Designing a minibinder against membrane-associated progesterone receptor component 1

The target was membrane-associated progesterone receptor component 1 from Perkinsus olseni, possibly a single domain of the protein.

Target sequence: MSKDTSSRWTDAAAVVGGVLAAYFLYETYQDYRERRRQEEWERLVARMTIPARDGWTANELRVYDGSDNTPILIGVKDKVYNVWTKADLYGPGGGYHIFAGRDASRLLAKGILKDSEDNGEALTKQEMNQLDDWAQMFESKYPCVGTTAK

The starting design was a 66-residue minibinder with two helices: SIEELQKTHKEILKLFLEINNELEAMKDESSSEKERKEIEKMIKILDKAEIEYAFGYNAVMKVLLQ

Modelled complex:
Amino acid sequence: MSKDTSSRWTDAAAVVGGVLAAYFLYETYQDYRERRRQEEWERLVARMTIPARDGWTANELRVYDGSDNTPILIGVKDKVYNVWTKADLYGPGGGYHIFAGRDASRLLAKGILKDSEDNGEALTKQEMNQLDDWAQMFESKYPCVGTTAK
Amino acid sequence: SIEELQKTHKEILKLFLEINNELEAMKDESSSEKERKEIEKMIKILDKAEIEYAFGYNAVMKVLLQ
Repeated sequence: MSKDTSSRWTDAAAVVGGVLAAYFLYETYQDYRERRRQEEWERLVARMTIPARDGWTANELRVYDGSDNTPILIGVKDKVYNVWTKADLYGPGGGYHIFAGRDASRLLAKGILKDSEDNGEALTKQEMNQLDDWAQMFESKYPCVGTTAK
Repeated sequence: SIEELQKTHKEILKLFLEINNELEAMKDESSSEKERKEIEKMIKILDKAEIEYAFGYNAVMKVLLQ
């Protein structure tokens, strides 16, 4: 009778210990997954961050079009923005990829998505106002990484 | 007036930014991978809507000022 009762308490202790161990392993795994995700995000941010500089040339911008997971740089007015977080829009295959790796000022000002639609004429006052609005939008959403070359 | 349309446009862009910032904050606070993926889908929809709105506004202004 006493051995039977003692065996039941030993079995109950083993079950409780097993449940606690499974709980701790689950919690440890969840913490590990979260730390890994944060570390991967931080490494991605570091790869995509570009020190600000002045005098970005067209040739220098052209390499930053999101191909091969590069940053995505877009020139708007006299400033350059890193839009890597919106690769779905501006990266390869995105509907607005035409802006990537270049000064997009004329396309944005004119509201066009093809260089062939640009008539080459000086921007009108309204087109300059629209470009200012685009510049404000980019400035509010994306890090500025410098200026375009004159 | 044209000036009122231009002012309203700037207010709309500001609202798009505010909604985007809130969705990004919700994504960063989420502990569920499923929830984060759903929020990312919403952000992508909003991103497309914002830029399409801005191009639509440009097209409207072009007609009004020709």

The largely helical site included the target's aromatic Y90, Y96, F99 and W134, along with charged residues such as K86, D88, D133 and K141. All structures and outcomes here were computed, and none was measured in an experiment. Each candidate was made from, and compared with, the best design so far, called the template.

The E52Q variant's predicted affinity stayed level with the template's. Glutamate and glutamine alike only grazed the target's Y96, so the charge at this position in the binder's second helix seemed to matter little.

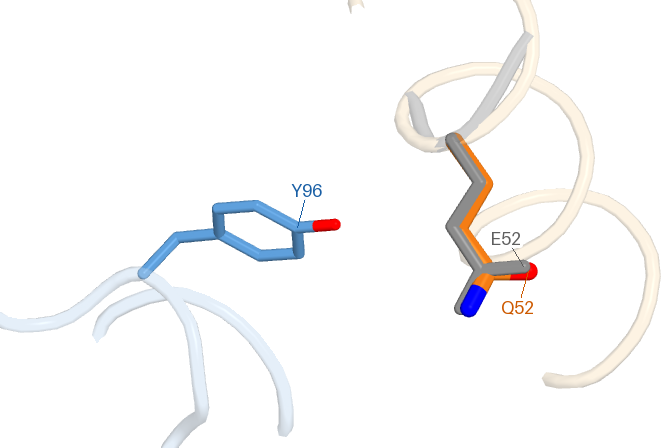
E52Q beside target Y96, with the old side chain in gray, the new one in orange and target residues in blue. These views use one predicted model apiece and draw its polar contacts as dashes; the description keeps to bonds found in a majority of the models.

With N20F/D28E included, the binder was expected to outbind the template, and both substitutions were carried forward. In the first helix, N20 had only brushed the target's K86, whereas F20 lay against its K141. An aromatic ring can cover the hydrocarbon stem of a lysine, a plausible benefit. Position 28 made no lasting contact either way, but neither substitution was tried alone.

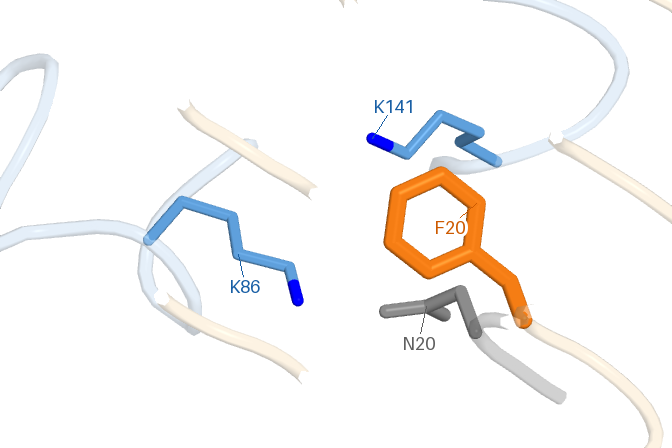
N20F with target K86 and K141.

The modelled affinity of the F20I variant came out even with the template's. Isoleucine barely reached the target's K86 and K141, and some first-helix contacts disappeared, while binder E24 gained a salt bridge to K86 and E50 settled against K141. Those gains may have compensated; either way, the ring appeared dispensable.

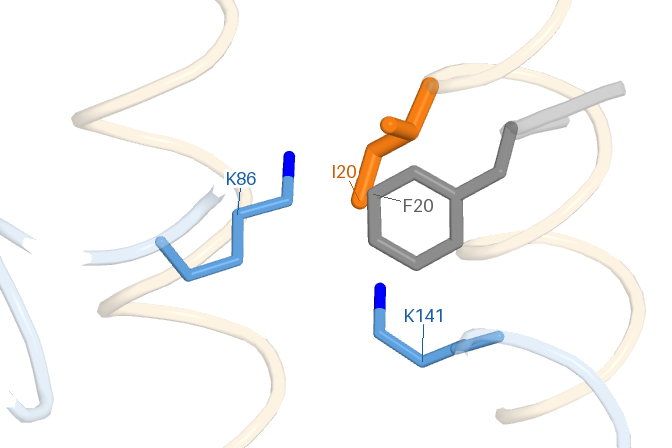
F20I with target K86 and K141.

Following A54V, predicted binding was essentially unaltered. Valine rested against the target's W134 in the middle of the interface, as alanine had. The short, branched side chain apparently fitted but found no new partner.

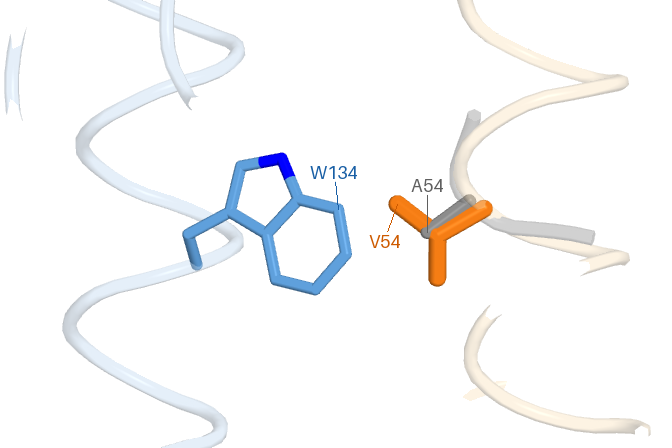
A54V with target W134.

The N58Q variant's affinity probably rose above the template's in the model, and it became the new template. Glutamine kept asparagine's hydrogen bond to the backbone of target L108 and its contact with Q130, and added a hydrogen bond to W134. The extra methylene presumably let the amide reach both partners, although binder D47 also gained contact with target L89.

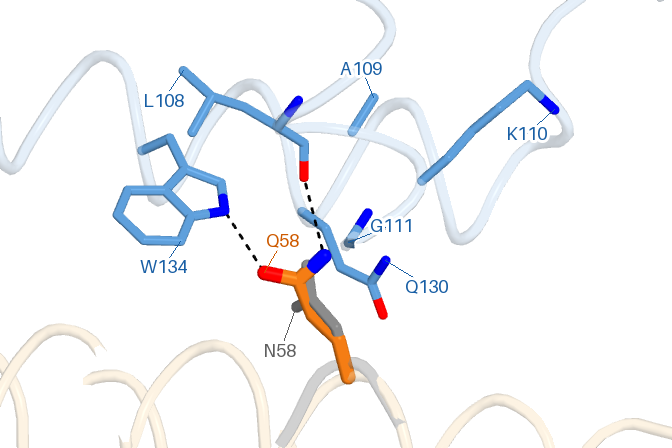
N58Q with target L108, Q130, W134 and nearby residues.

With E24Y, the binder was predicted to underperform the template. E24, in the first helix, had no persistent partner, and tyrosine formed a hydrogen bond to the target's K86. However, binder L17 and F20 lost their contacts with target S140 and K141. The bulky ring may have cost more in neighboring packing than its hydrogen bond returned.

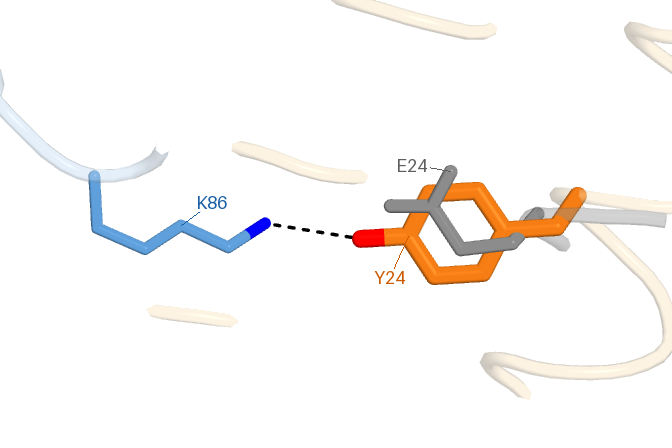
E24Y with target K86.

The computed affinity of the A54M variant came out ahead, and the substitution joined the template. Methionine retained the contact with target W134 and extended to D133, which binder L13 now touched too. Binder E50 and I51 lost contact with target M137 and Y90, respectively. A long, flexible side chain seemed to fill space that alanine and valine could not reach.

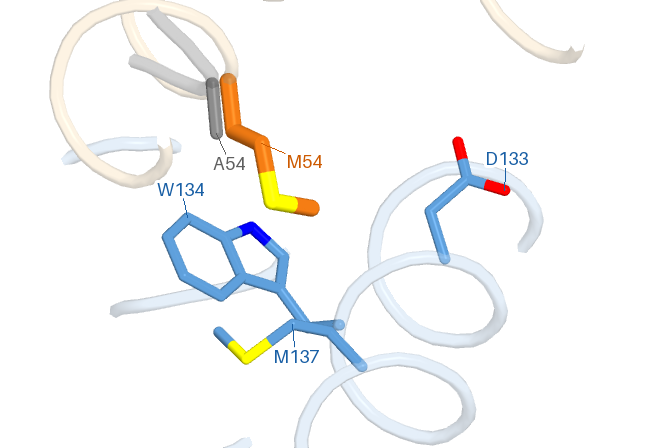
A54M with target D133, W134 and M137.

After K10H, modelled binding was about the same. A first-helix salt bridge to the target's D133 became a hydrogen bond from histidine, suggesting that a polar partner sufficed without a full positive charge.

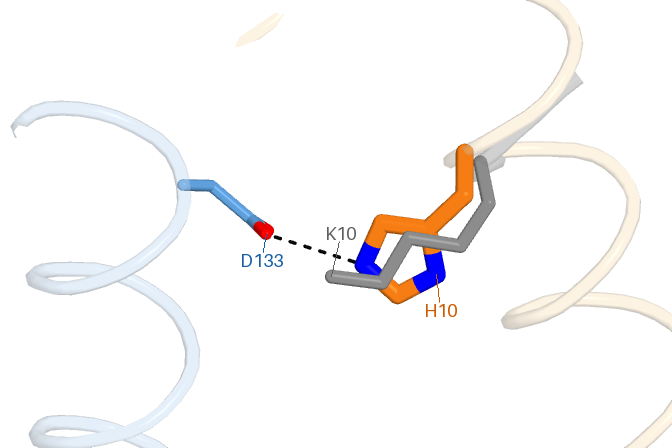
K10H with target D133.

The K44A/Q58A variant probably matched the template in predicted affinity. A44 hardly touched the target's D88, where lysine had rested, and A58 gave up the hydrogen bonds to L108 and W134. Binder F55 gained contact with target I112, perhaps in compensation. The contacts did not fully explain this tolerance, which cautioned against calling Q58's hydrogen bonds essential.

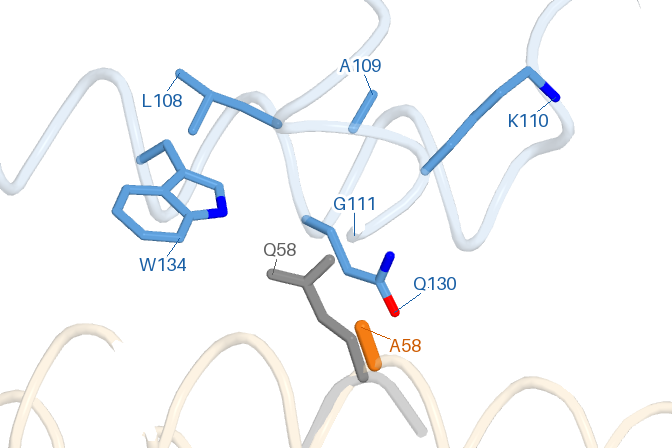
Q58A with target L108, Q130, W134 and nearby residues.

With R36M, the binder was expected to track the template closely. R36, in the second helix, had formed a salt bridge with the target's E34 while lying near the like-charged R37. Methionine engaged neither, so an attraction and a repulsion may have been removed together.

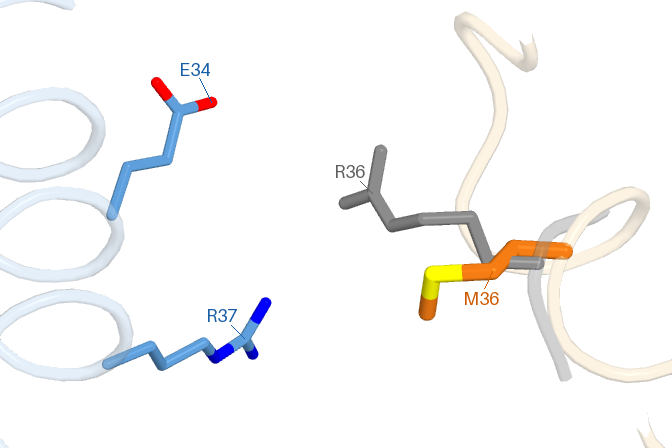
R36M with target E34 and R37.

The predicted affinity of the Y57H variant also came out even. This second-helix tyrosine had only skimmed the target's Q126, and histidine made no stable contact, so there was probably little to lose.

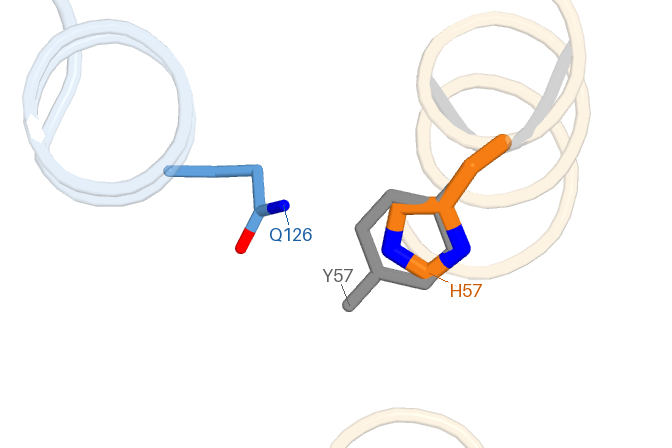
Y57H with target Q126.

Following I51Q, predicted binding was sharply reduced. Binder I51 had nestled against the target's Y96 and W134. Glutamine still touched both and even formed a hydrogen bond to Y90. The likely problem was chemical: an amide gives up favorable interactions with water on entering an aromatic pocket, and a new hydrogen bond need not repay that cost.

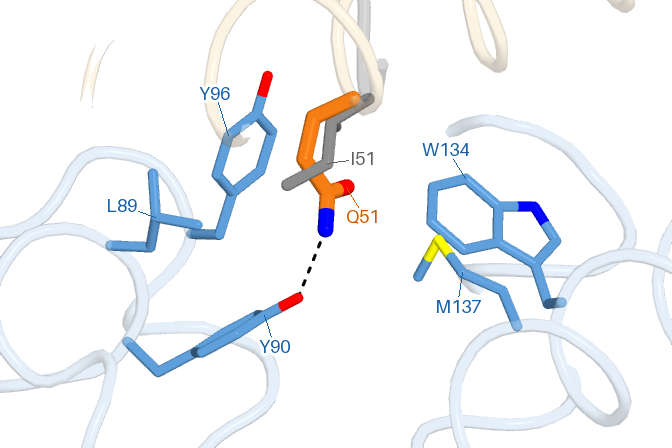
I51Q with target Y90, Y96, W134 and nearby residues.

The F20I/R36Q variant's computed affinity stayed near the template's. I20 kept only a faint contact with the target's K141, and Q36 left both E34 and R37. This agreed with the tolerance each position had shown separately.

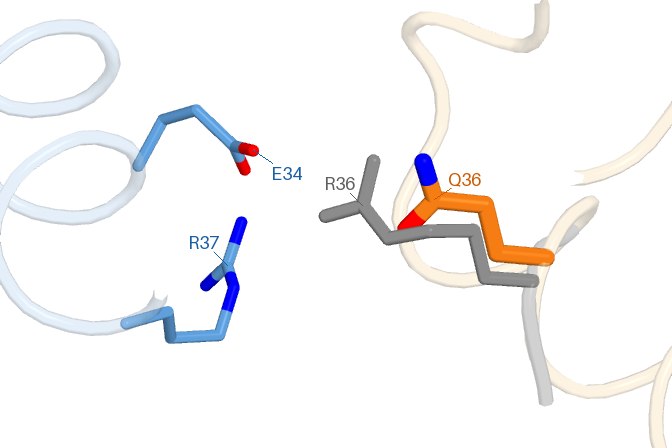
R36Q with target E34 and R37.

With L46N/M54K included, the binder was predicted to keep pace with the template. Binder position 46 stayed clear of the target. K54 lay along the target's W134 and M137 and donated a hydrogen bond to the backbone of D133. Lysine's long hydrocarbon stem may have stood in for methionine, consistent with reach being what mattered here.

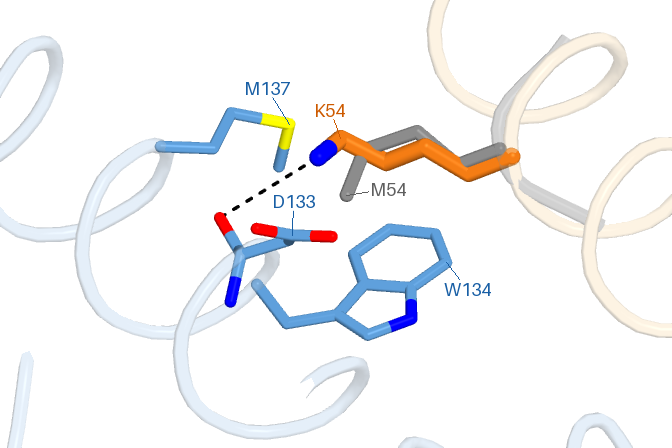
M54K with target D133, W134 and M137.

The modelled affinity of the S32D/K44H variant was on a par with the template's. Position 32, in the binder's loop, had no regular target partner before or after. H44 kept lysine's contact with target D88 and added a hydrogen bond, apparently too exposed or peripheral to help.

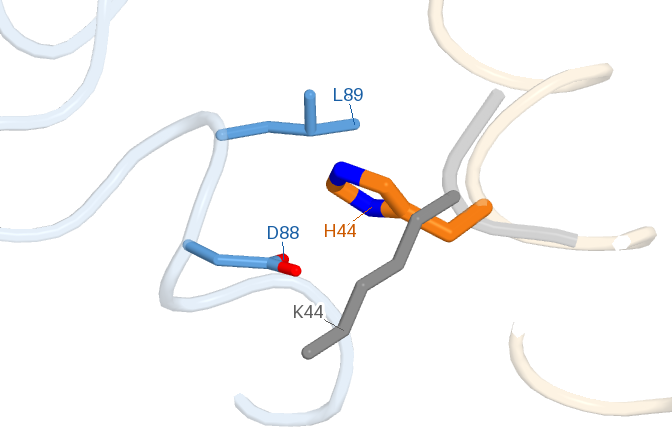
K44H with target D88 and L89.

After R36H/D47E, expected binding was little changed. H36 lost touch with the target. Binder D47 had formed salt bridges to target K86 and K141 and touched L89, whereas the longer glutamate held only K86. A new salt bridge from binder K44 to target D88 may have offset the loss.

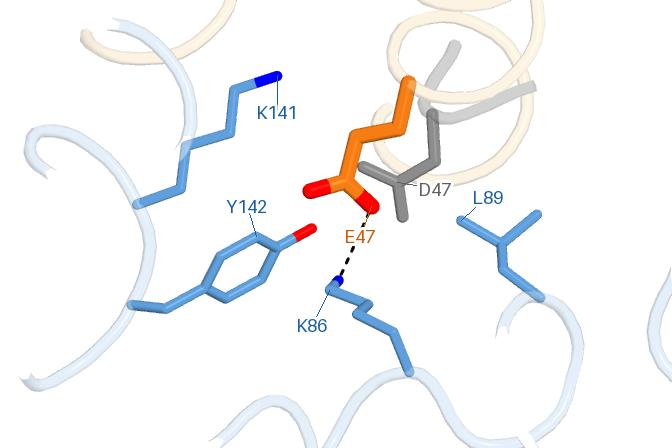
D47E with target K86, L89, K141 and Y142.

The R36H/Y57F variant's predicted affinity probably stayed level with the template's. H36 lost the salt bridge to target E34 and merely grazed R37, while F57 dropped tyrosine's slight contact with Q126. Both positions again seemed to contribute little.

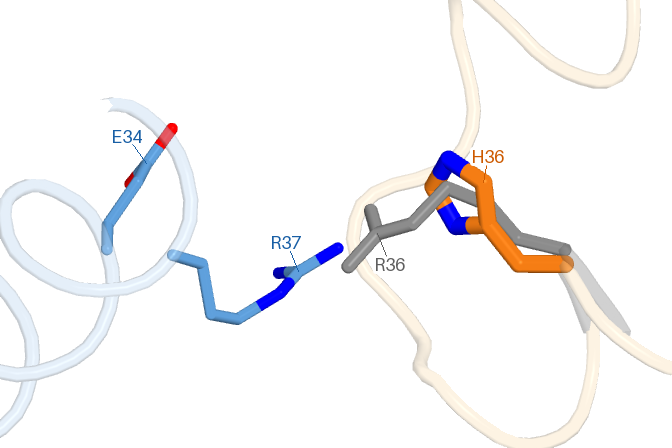
R36H with target E34 and R37.

The best design overall carried N20F/D28E/A54M/N58Q. It was predicted to bind far better than the starting design, with a confidently modelled interface.

Final sequence: SIEELQKTHKEILKLFLEIFNELEAMKEESSSEKERKEIEKMIKILDKAEIEYMFGYQAVMKVLLQ

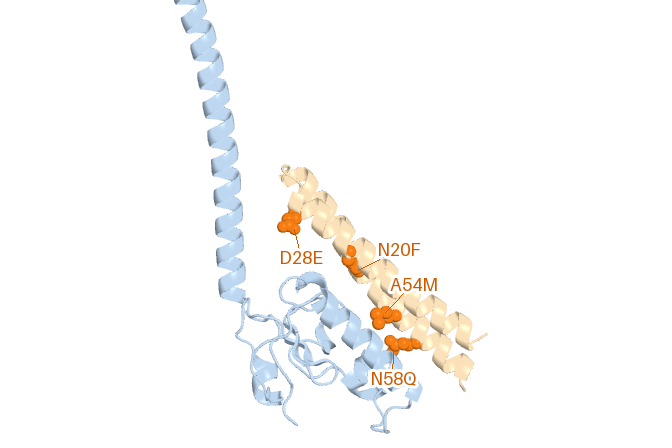
The final complex, with the target in pale blue, the binder in pale orange and side chains that differ from the start as orange spheres.

The predictions favored a hydrophobic center on the binder's second helix. Position 51 wanted a nonpolar side chain, here isoleucine, against the target's Y96 and W134. Neighboring F55 contacted Y96, F99, G111, L113 and W134, though it was never varied. Position 54 favored a long side chain spanning target D133 and W134, with methionine preferred to alanine and lysine apparently comparable. At position 58, glutamine was favored over asparagine, although alanine was tolerated alongside K44A.

Around that center, the predictions were compatible with phenylalanine or isoleucine at binder position 20 near target K141, acidic residues at 47 and 50 facing the target's K86 and K141, and a hydrogen-bond donor at 10 for D133. Binder positions 36, 44, 52 and 57 accepted every replacement tried. The substitutions to avoid were a polar amide at 51 and a bulky tyrosine at 24, each of which gained a hydrogen bond yet lowered predicted affinity.